Biochemist: The target is the metal-sulfur cluster biosynthesis protein YuaD from Capsulimonas, possibly a single domain of it.

Target sequence: MDGHIRLQVAGVYIGGGGAVVSEPQSEIICDLGGIQGDRHYGFTKSAGVREKKFHPKGASIWNPRTWSAVSVEELAEIAASMGVAEIKAEWLGANLLFRGVGSLTSLPPMTRLVFSSGAILLVYGENLPCIGPANVIRKLATPLDIRLPQTFGKAAAKKRGLVGWVERAGVIRPGDTADVYLP

Starting minibinder: MKYFGLTEEEIKDAKRLYREKGSAPEEELEAEAYKIAKKHSKSEEEAYQNAGYLAAFLEYLRSR

Co-folded model of the target and the binder:
Amino acid sequence: MDGHIRLQVAGVYIGGGGAVVSEPQSEIICDLGGIQGDRHYGFTKSAGVREKKFHPKGASIWNPRTWSAVSVEELAEIAASMGVAEIKAEWLGANLLFRGVGSLTSLPPMTRLVFSSGAILLVYGENLPCIGPANVIRKLATPLDIRLPQTFGKAAAKKRGLVGWVERAGVIRPGDTADVYLP
Amino acid sequence: MKYFGLTEEEIKDAKRLYREKGSAPEEELEAEAYKIAKKHSKSEEEAYQNAGYLAAFLEYLRSR
């Protein structure tokens, strides 16, 4: 497939500390190690709880996930299912917020996102819902009174966005576009 | 010779890994992908890039 799908960058964010919540930026600077200033930046990471079966505790291992992205469309679906007024991208610790495709999360691994600035992000796969963002939403979101609201985990299944790494350096700003190249 | 930055040999190694361990936890496949990448790379930076391509290709095979 060629670049017939075009995404618009609605926002960019950096999570600089030990907290889940990221903060809006006027731009993000991507290099092969990730997004500069982000807590997931680095060609390597320290082996965590999930990696300890396969690596010594604290070992320096390859980092395949240096960015995360969500979409306006999927956040709206999650909010509706959870019965909250809105969900903000920064509450999920996202680095990028896109609009322009109904199901960002369905883009397959090996998809390239080619930005107007020249940056290229390679999709590794879908992001999975987890307790950190769920707790943030519980704390910050404005509840609506709907019948049978879903938990974050259920509402965000297959809608939580994408993760990947940086194939080519570049600067990304709100208002930029990205062409989608499927495998 | 290449598919999304992978040589025929890398694709061959990745497909064998997929046949043998395609149902393994993601973290195990990531470790195996890095081992394959190191085998075919001349520098740490090249190994990280190749690991990325291999891991994403494995996930693509798993997703169909």
């Amino acid at each position: 497939m060629d670049g017939h799908i075009r995404l618009q960058v609605a926002g960019v964010y950096i999570g600089g500390g030990g907290a889940v919540v990221s903060e809006p930026q006027s731009e993000i600077i991507c290099d092969l190690g990730g997004i500069q200033g982000d807590r997931h930046y680095g060609f390597t990471k320290s082996a965590g709880v999930r990696e300890k079966k396969f690596h010594p505790k604290g070992a320096s291992i390859w980092n395949p996930r240096t960015w995360s992205a969500v979409s306006v469309e999927e956040l709206a679906e999650i909010a509706a299912s959870m019965g909250v007024a809105e969900i903000k991208a920064e509450w999920l610790g996202a680095n990028l917020l896109f609009r322009g495709v109904g199901s960002l999360t369905s883009l397959p691994p090996m998809t390239r996102l080619v930005f107007s600035s020249g940056a290229i992000l390679l999709v590794y796969g879908e992001n999975l819902p987890c307790i950190g963002p769920a707790n943030v939403i519980r704390k910050l979101a404005t509840p609506l009174d709907i019948r049978l609201p879903q938990t974050f985990g259920k509402a965000a299944a297959k809608k939580r966005g994408l993760v990947g790494w940086v194939e080519r350096a570049g600067v990304i700003r709100p208002g930029d576009t990205a062409d989608v190249y499927l495998p | 010779m290449k598919y999304f930055g992978l040589t025929e040999e890398e694709i061959k190694d990745a497909k064998r890994l997929y046949r043998e361990k395609g149902s393994a936890p993601e973290e195990e496949l990531e470790a195996e992908a890095y081992k394959i990448a190191k085998k075919h790379s001349k520098s740490e930076e090249e190994a990280y890039q190749n690991a990325g391509y291999l891991a994403a290709f494995l996930e693509y095979l798993r997703s169909r």

All structures and outcomes here are computed predictions, untested by experiment.

The first candidate is Ala31→Leu/Ala51→Met/Phe57→Leu. Binder Ala31, in helix 2, grazes target His55; in helix 3, Ala51 rests on target Trp62 and Phe57 brushes target Met110. What happens?

Structural biologist: Predicted binding is greatly reduced, and the binder cannot be placed reliably. Enlarging both alanines may crowd the interface, but no single edit can be blamed.

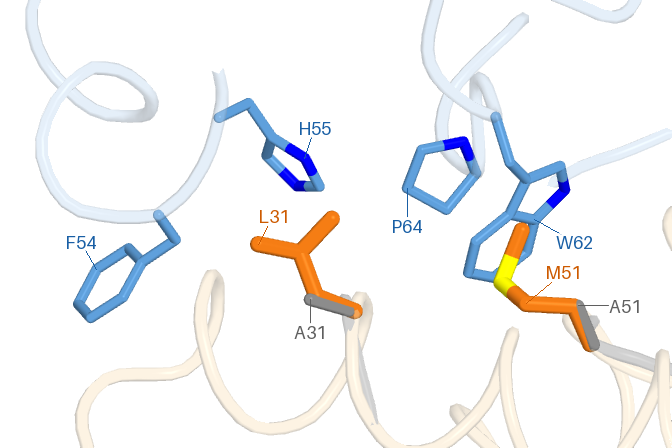
Ala31→Leu/Ala51→Met overlaid on the earlier pose near target His55 and Trp62, with old side chains gray, new ones orange and target residues blue. Each close-up shows one of several predicted models, with close polar atoms joined by dashes; only those that persist from model to model count as bonds in the text.

Biochemist: What about Glu59→Val? This helix 3 glutamate lies against target Pro109 and Tyr124.

Structural biologist: It ranks worse. Valine touches the same residues, so the contacts don't explain the drop. Perhaps a longer, more flexible side chain fits better.

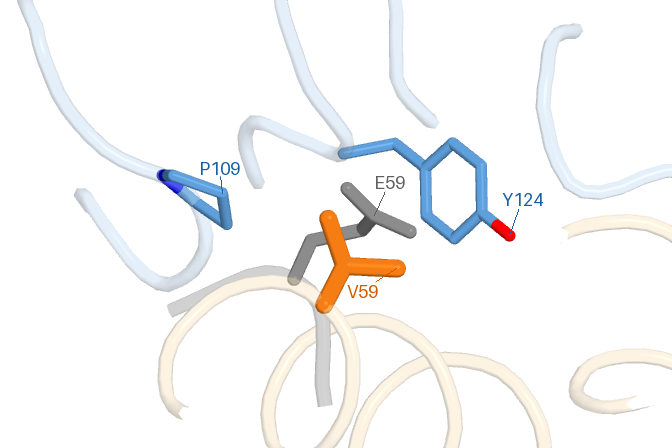
Glu59→Val beside target Pro109 and Tyr124.

Biochemist: Binder Gly52, in helix 3, only skims target Trp62 and Trp165. How does Gly52→Tyr fare?

Structural biologist: It is a much poorer predicted binder, with no dependable placement. A bulky, rigid ring probably cannot fit beside those tryptophans.

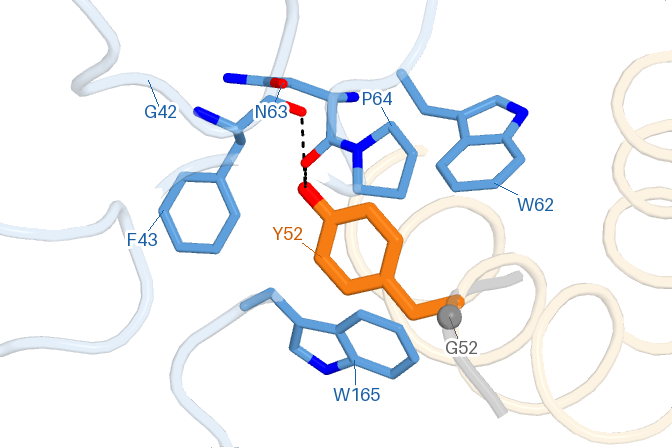
Gly52→Tyr among target Phe43, Trp62, Pro64 and Trp165.

Biochemist: Take Glu26→Gln/Ala55→Val/Tyr60→Lys. In helix 2, Glu26 forms a salt bridge with target Arg65 and touches Tyr124. In helix 3, Ala55 meets target Trp62 and Tyr124, while Tyr60 covers target Pro109, Met110 and Pro183.

Structural biologist: Predicted affinity is far lower, and the binding arrangement is uncertain. Losing the salt bridge, crowding the alanine's site or removing the ring from a nonpolar patch could each contribute.

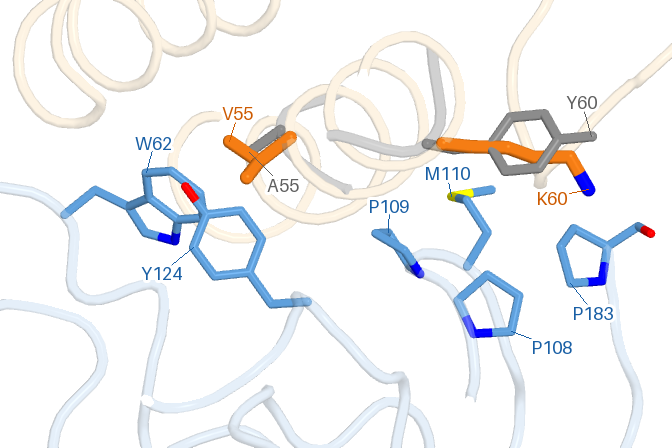
Ala55→Val/Tyr60→Lys overlaid on the earlier pose near target Trp62, Pro109, Met110 and Tyr124.

Biochemist: And Glu30→Met, in helix 2? The glutamate lies against target Trp62 and Tyr124, hydrogen-bonds to that tyrosine and pairs with target Arg65.

Structural biologist: Predicted binding is reduced, and no clear pose emerges. Methionine cannot replace the salt bridge or hydrogen bond, which suggests that these help position the binder.

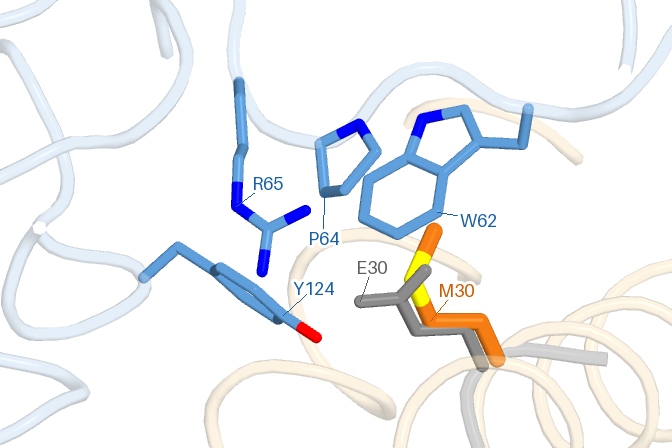
Glu30→Met near target Trp62, Arg65 and Tyr124.

Biochemist: Still on the starting sequence, what does Gly52→Lys do at that glycine's faint contact with target Trp62 and Trp165?

Structural biologist: Predicted affinity is higher, and this becomes the working design. Lysine lies along target Trp62, Asn63, Pro64 and Trp165. Its slender, flexible chain probably fills space that tyrosine could not fit, and aromatic rings can favor a nearby positive charge. Elsewhere, binder Tyr48 gains a hydrogen bond to the backbone of target Ser60, though some other packing is lost.

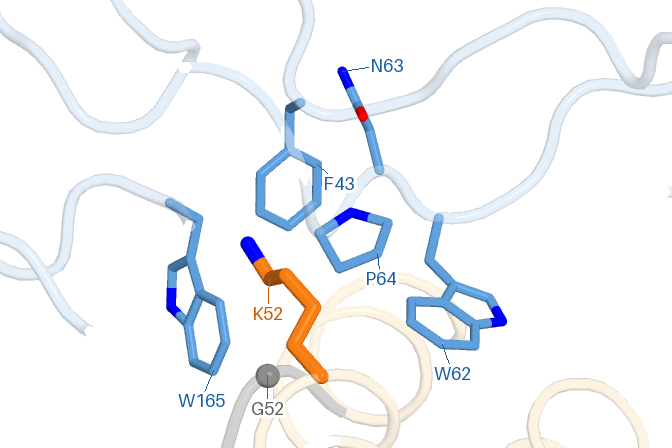
Gly52→Lys among target Trp62, Asn63, Pro64 and Trp165.

Biochemist: Binder Ala56, a helical turn along, touches target Met110, Tyr124 and Trp165. What comes of Ala56→Thr?

Structural biologist: Predicted binding is improved, so the edit is kept. Threonine contacts target Pro109, Met110 and Tyr124 and hydrogen-bonds to Trp165. It likely suits this site by offering a methyl for packing and a hydroxyl for the tryptophan's ring NH, with little added bulk.

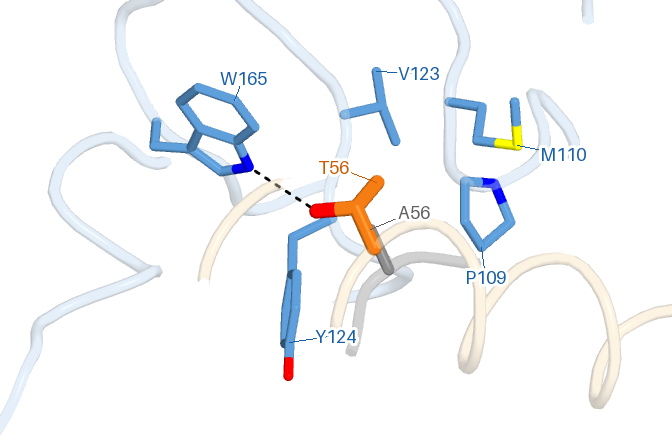
Ala56→Thr among target Pro109, Met110, Tyr124 and Trp165.

Biochemist: Next is Phe4→Ile/Lys52→Val/Glu59→Ile. Phe4, in a binder loop, touches target Met110, Arg112 and Leu122. Lys52 meets target Trp62 and Trp165, and Glu59 meets target Pro109 and Tyr124.

Structural biologist: That ranks far worse than the working design. Ile4 reaches only target Met110, whereas Val52 and Ile59 retain their predecessors' partners. The lost aromatic coverage may matter, as may putting two more beta-branched residues in a helix, but the effects cannot be separated.

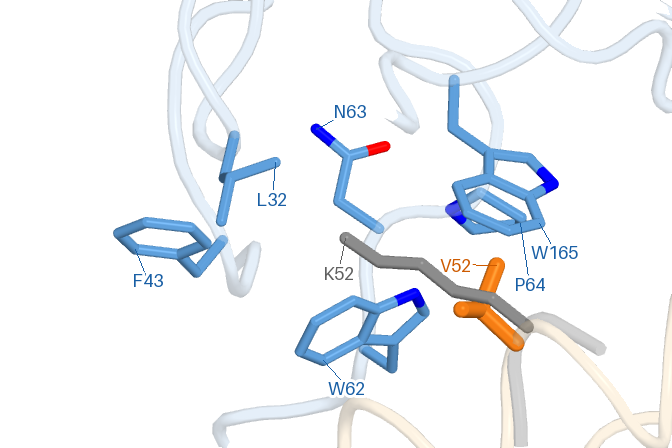
Lys52→Val near target Trp62, Pro64 and Trp165.

Biochemist: From those same residues and contacts, what about Phe4→Asn/Lys52→Glu/Glu59→Tyr?

Structural biologist: Predicted affinity is much lower, with no trustworthy pose. Asparagine gives up a hydrophobic ring, glutamate reverses the charge beside the target's tryptophans, and tyrosine adds bulk. Any of these might be responsible.

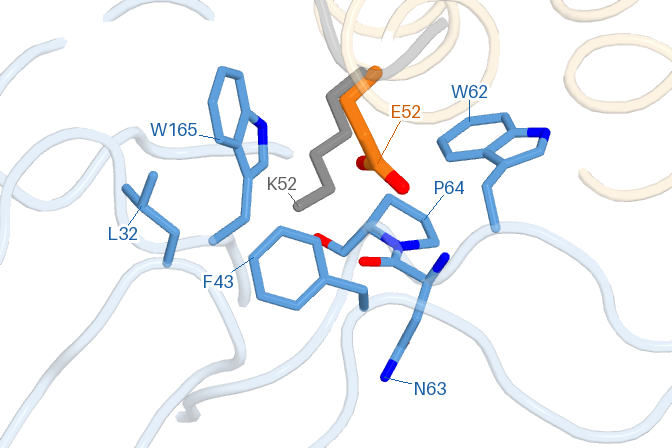
Lys52→Glu overlaid on the earlier pose near target Trp62 and Trp165.

Biochemist: Consider Tyr48→Leu/Ala51→Leu/Glu59→Met, all in helix 3. Tyr48 touches target Thr44 and Trp62, Ala51 also touches that tryptophan, and Glu59 sits against target Pro109 and Tyr124.

Structural biologist: This is a better predicted binder, and all three edits enter the working design. Leu48 meets target Phe43 instead, while Leu51 and Met59 keep the same partners. Better hydrophobic packing plausibly outweighs helix 2 losing contact with target Trp62 and binder Glu30 approaching the like-charged target Glu51. The credit belongs to the set.

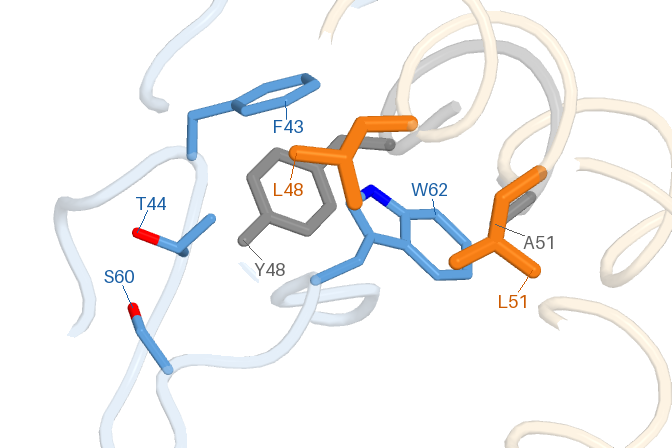
Tyr48→Leu/Ala51→Leu near target Phe43, Thr44 and Trp62.

Biochemist: How about Ala31→Glu/Leu51→Phe/Lys52→Asp? Ala31 lightly contacts target Phe54 and His55, Leu51 leans on target Trp62, and Lys52 now touches target Phe43, Trp62 and Trp165.

Structural biologist: Predicted binding is sharply reduced, and the binder's position is unresolved. A short, negative aspartate seems ill suited to that aromatic cluster, though the other edits may also hurt.

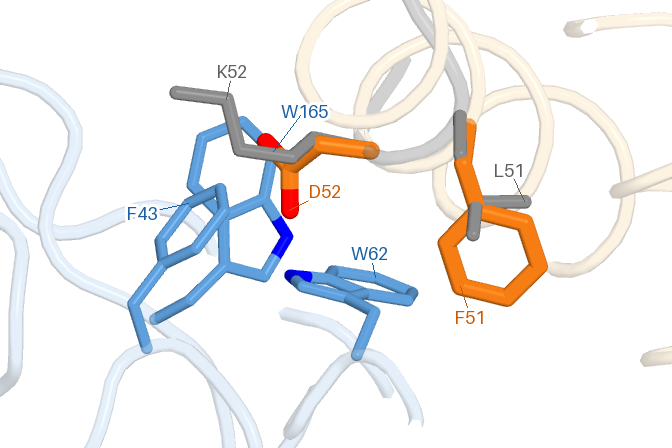
Leu51→Phe/Lys52→Asp overlaid on the earlier pose near target Phe43, Trp62 and Trp165.

Biochemist: Now Glu30→Met/Leu48→Phe/Thr56→Leu. Glu30 has its polar links to target Arg65 and Tyr124, and Leu48 touches target Phe43. Thr56 hydrogen-bonds to target Trp165 amid Pro109, Met110 and Tyr124.

Structural biologist: The candidate ranks much worse. Met30 hardly reaches target Tyr124, and Leu56 meets target Met110, Leu122 and Trp165 without the hydrogen bond. Phe48 spreads across target Phe43, Thr44, Ile61 and Trp62, but that wider contact apparently cannot offset the lost polar interactions.

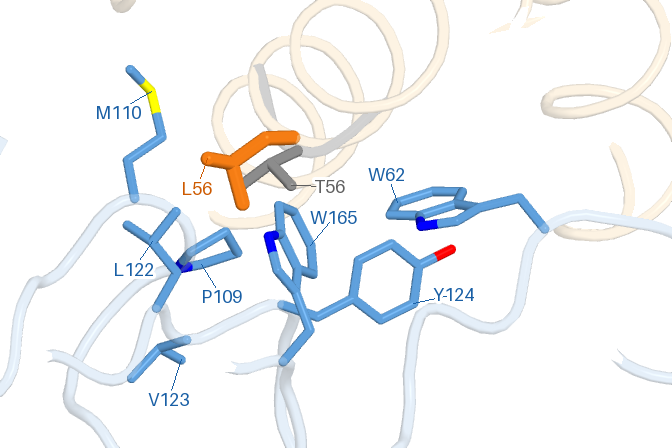
Thr56→Leu among target Met110, Leu122, Tyr124 and Trp165.

Biochemist: What follows from Tyr3→Val/Met59→Phe/Tyr60→Leu? The binder's loop residue Tyr3 touches target Met110, Met59 touches target Pro109 and Tyr124, and Tyr60 covers target Pro108, Pro109, Met110 and Pro183.

Structural biologist: It is a far poorer predicted binder, lacking a reliable pose. Aromatic rings pack well against proline and methionine, so removing both tyrosines may be costly. Phenylalanine could also fit poorly at 59.

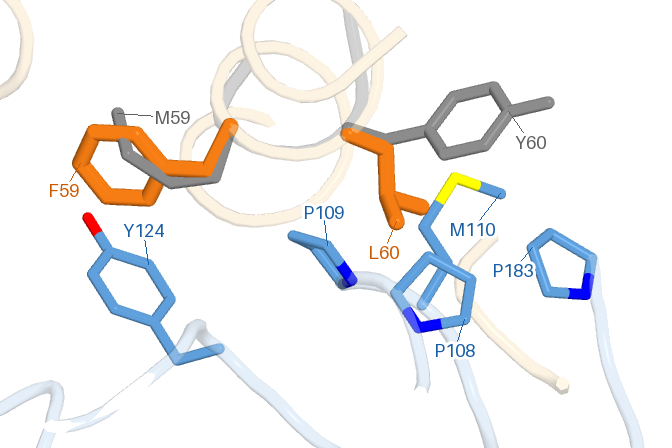
Met59→Phe/Tyr60→Leu overlaid on the earlier pose near target Pro109, Met110, Tyr124 and Pro183.

Biochemist: Binder Tyr53, in helix 3, lies against target Trp165 and Glu167 and hydrogen-bonds to the latter. What does Tyr53→Gln do?

Structural biologist: Predicted affinity is far lower from this edit alone, and no convincing placement remains. Glutamine can hydrogen-bond too, so the ring's packing and reach are probably what count.

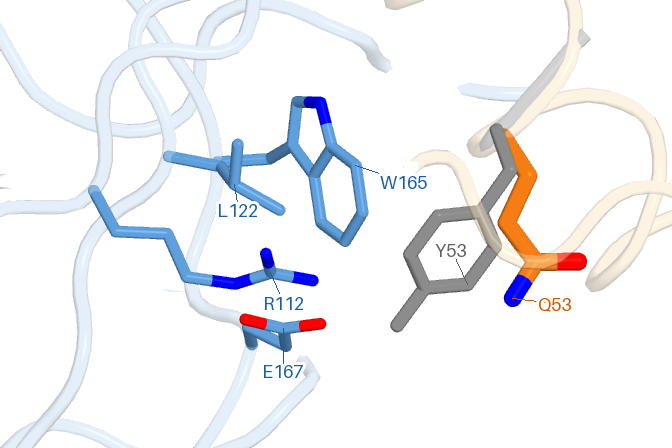
Tyr53→Gln overlaid on the earlier pose near target Trp165 and Glu167.

Biochemist: And Ala55→Ser, where the binder's methyl group nestles against target Trp62 and Tyr124?

Structural biologist: Predicted binding is reduced. Serine keeps target Trp62 but loses Tyr124, and binder Tyr3 and Phe4 lose some contacts, although others form. A hydroxyl is probably less welcome than a plain methyl between these rings.

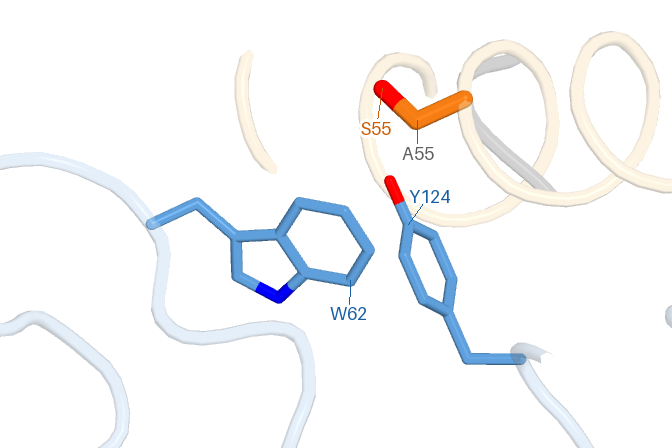
Ala55→Ser beside target Trp62 and Tyr124.

Biochemist: What about Leu51→Phe by itself? The leucine's partner is target Trp62.

Structural biologist: It ranks worse. Phenylalanine still touches that tryptophan, so the contacts offer no explanation. Leucine may simply match the available shape better.

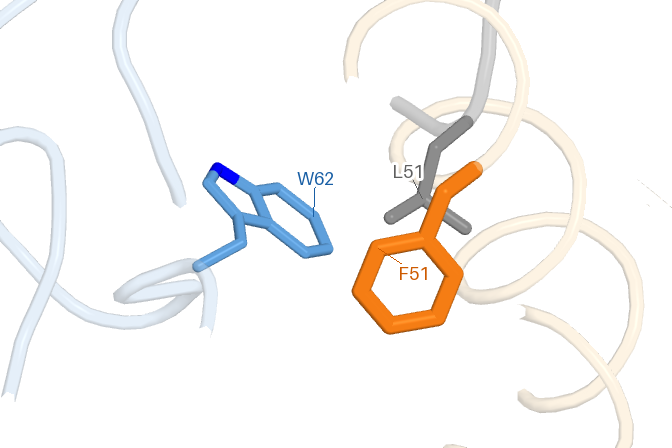
Leu51→Phe beside target Trp62.

Biochemist: Binder Met59 rests on target Pro109 and Tyr124. How does Met59→Ser compare?

Structural biologist: Predicted affinity is lower. Serine keeps target Pro109 and hydrogen-bonds to the backbone of Tyr124, but neither it nor binder Ala55 packs against that tyrosine. Together with the valine result, this suggests that a long, flexible side chain is worth more here than the new bond.

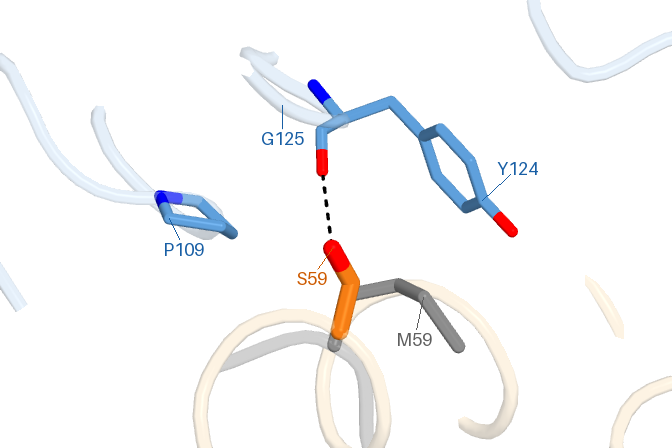
Met59→Ser near target Pro109, Tyr124 and Gly125.

Biochemist: Which design comes out best overall?

Structural biologist: The working design carrying Tyr48→Leu/Ala51→Leu/Gly52→Lys/Ala56→Thr/Glu59→Met. It ranks far better than the start, and its interface is predicted with confidence.

Final sequence: MKYFGLTEEEIKDAKRLYREKGSAPEEELEAEAYKIAKKHSKSEEEALQNLKYLATFLMYLRSR

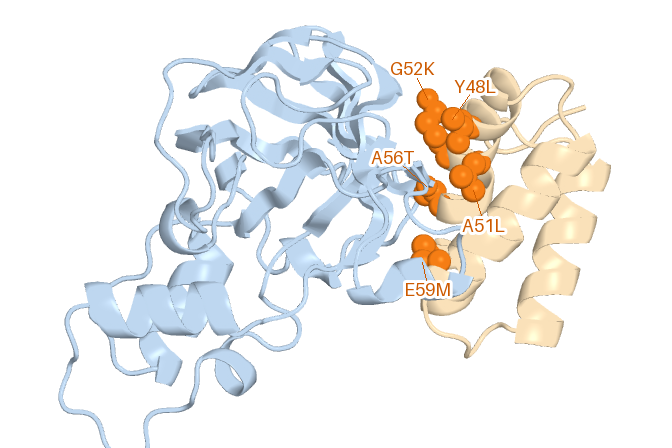
The final complex, with the target pale blue, the binder pale orange and side chains that differ from the start as orange spheres.

Biochemist: So what does this target want from a binder?

Structural biologist: The predictions favor a helix fitted closely to target Trp62, Tyr124 and Trp165. On the binder, single edits support a long, flexible lysine at 52, a tyrosine at 53 reaching target Glu167, a small nonpolar alanine at 55, and a threonine at 56 hydrogen-bonding to target Trp165. Leucines at 48 and 51 with methionine at 59 are favored as a group.

From the neighboring helix, binder Glu30 supplies polar links to target Arg65 and Tyr124. Aromatic residues at binder positions 3, 4 and 60 cover the patch around target Met110 and seem worth keeping, though that evidence comes only from combined edits.

The predictions disfavor methionine at binder position 30, phenylalanine at 51, tyrosine at 52, glutamine at 53, serine at 55, and valine or serine at 59. Acidic residues at 52 also look unfavorable, with less certainty. Extra bulk or a new hydrogen bond appears to help only where it suits the local shape and chemistry.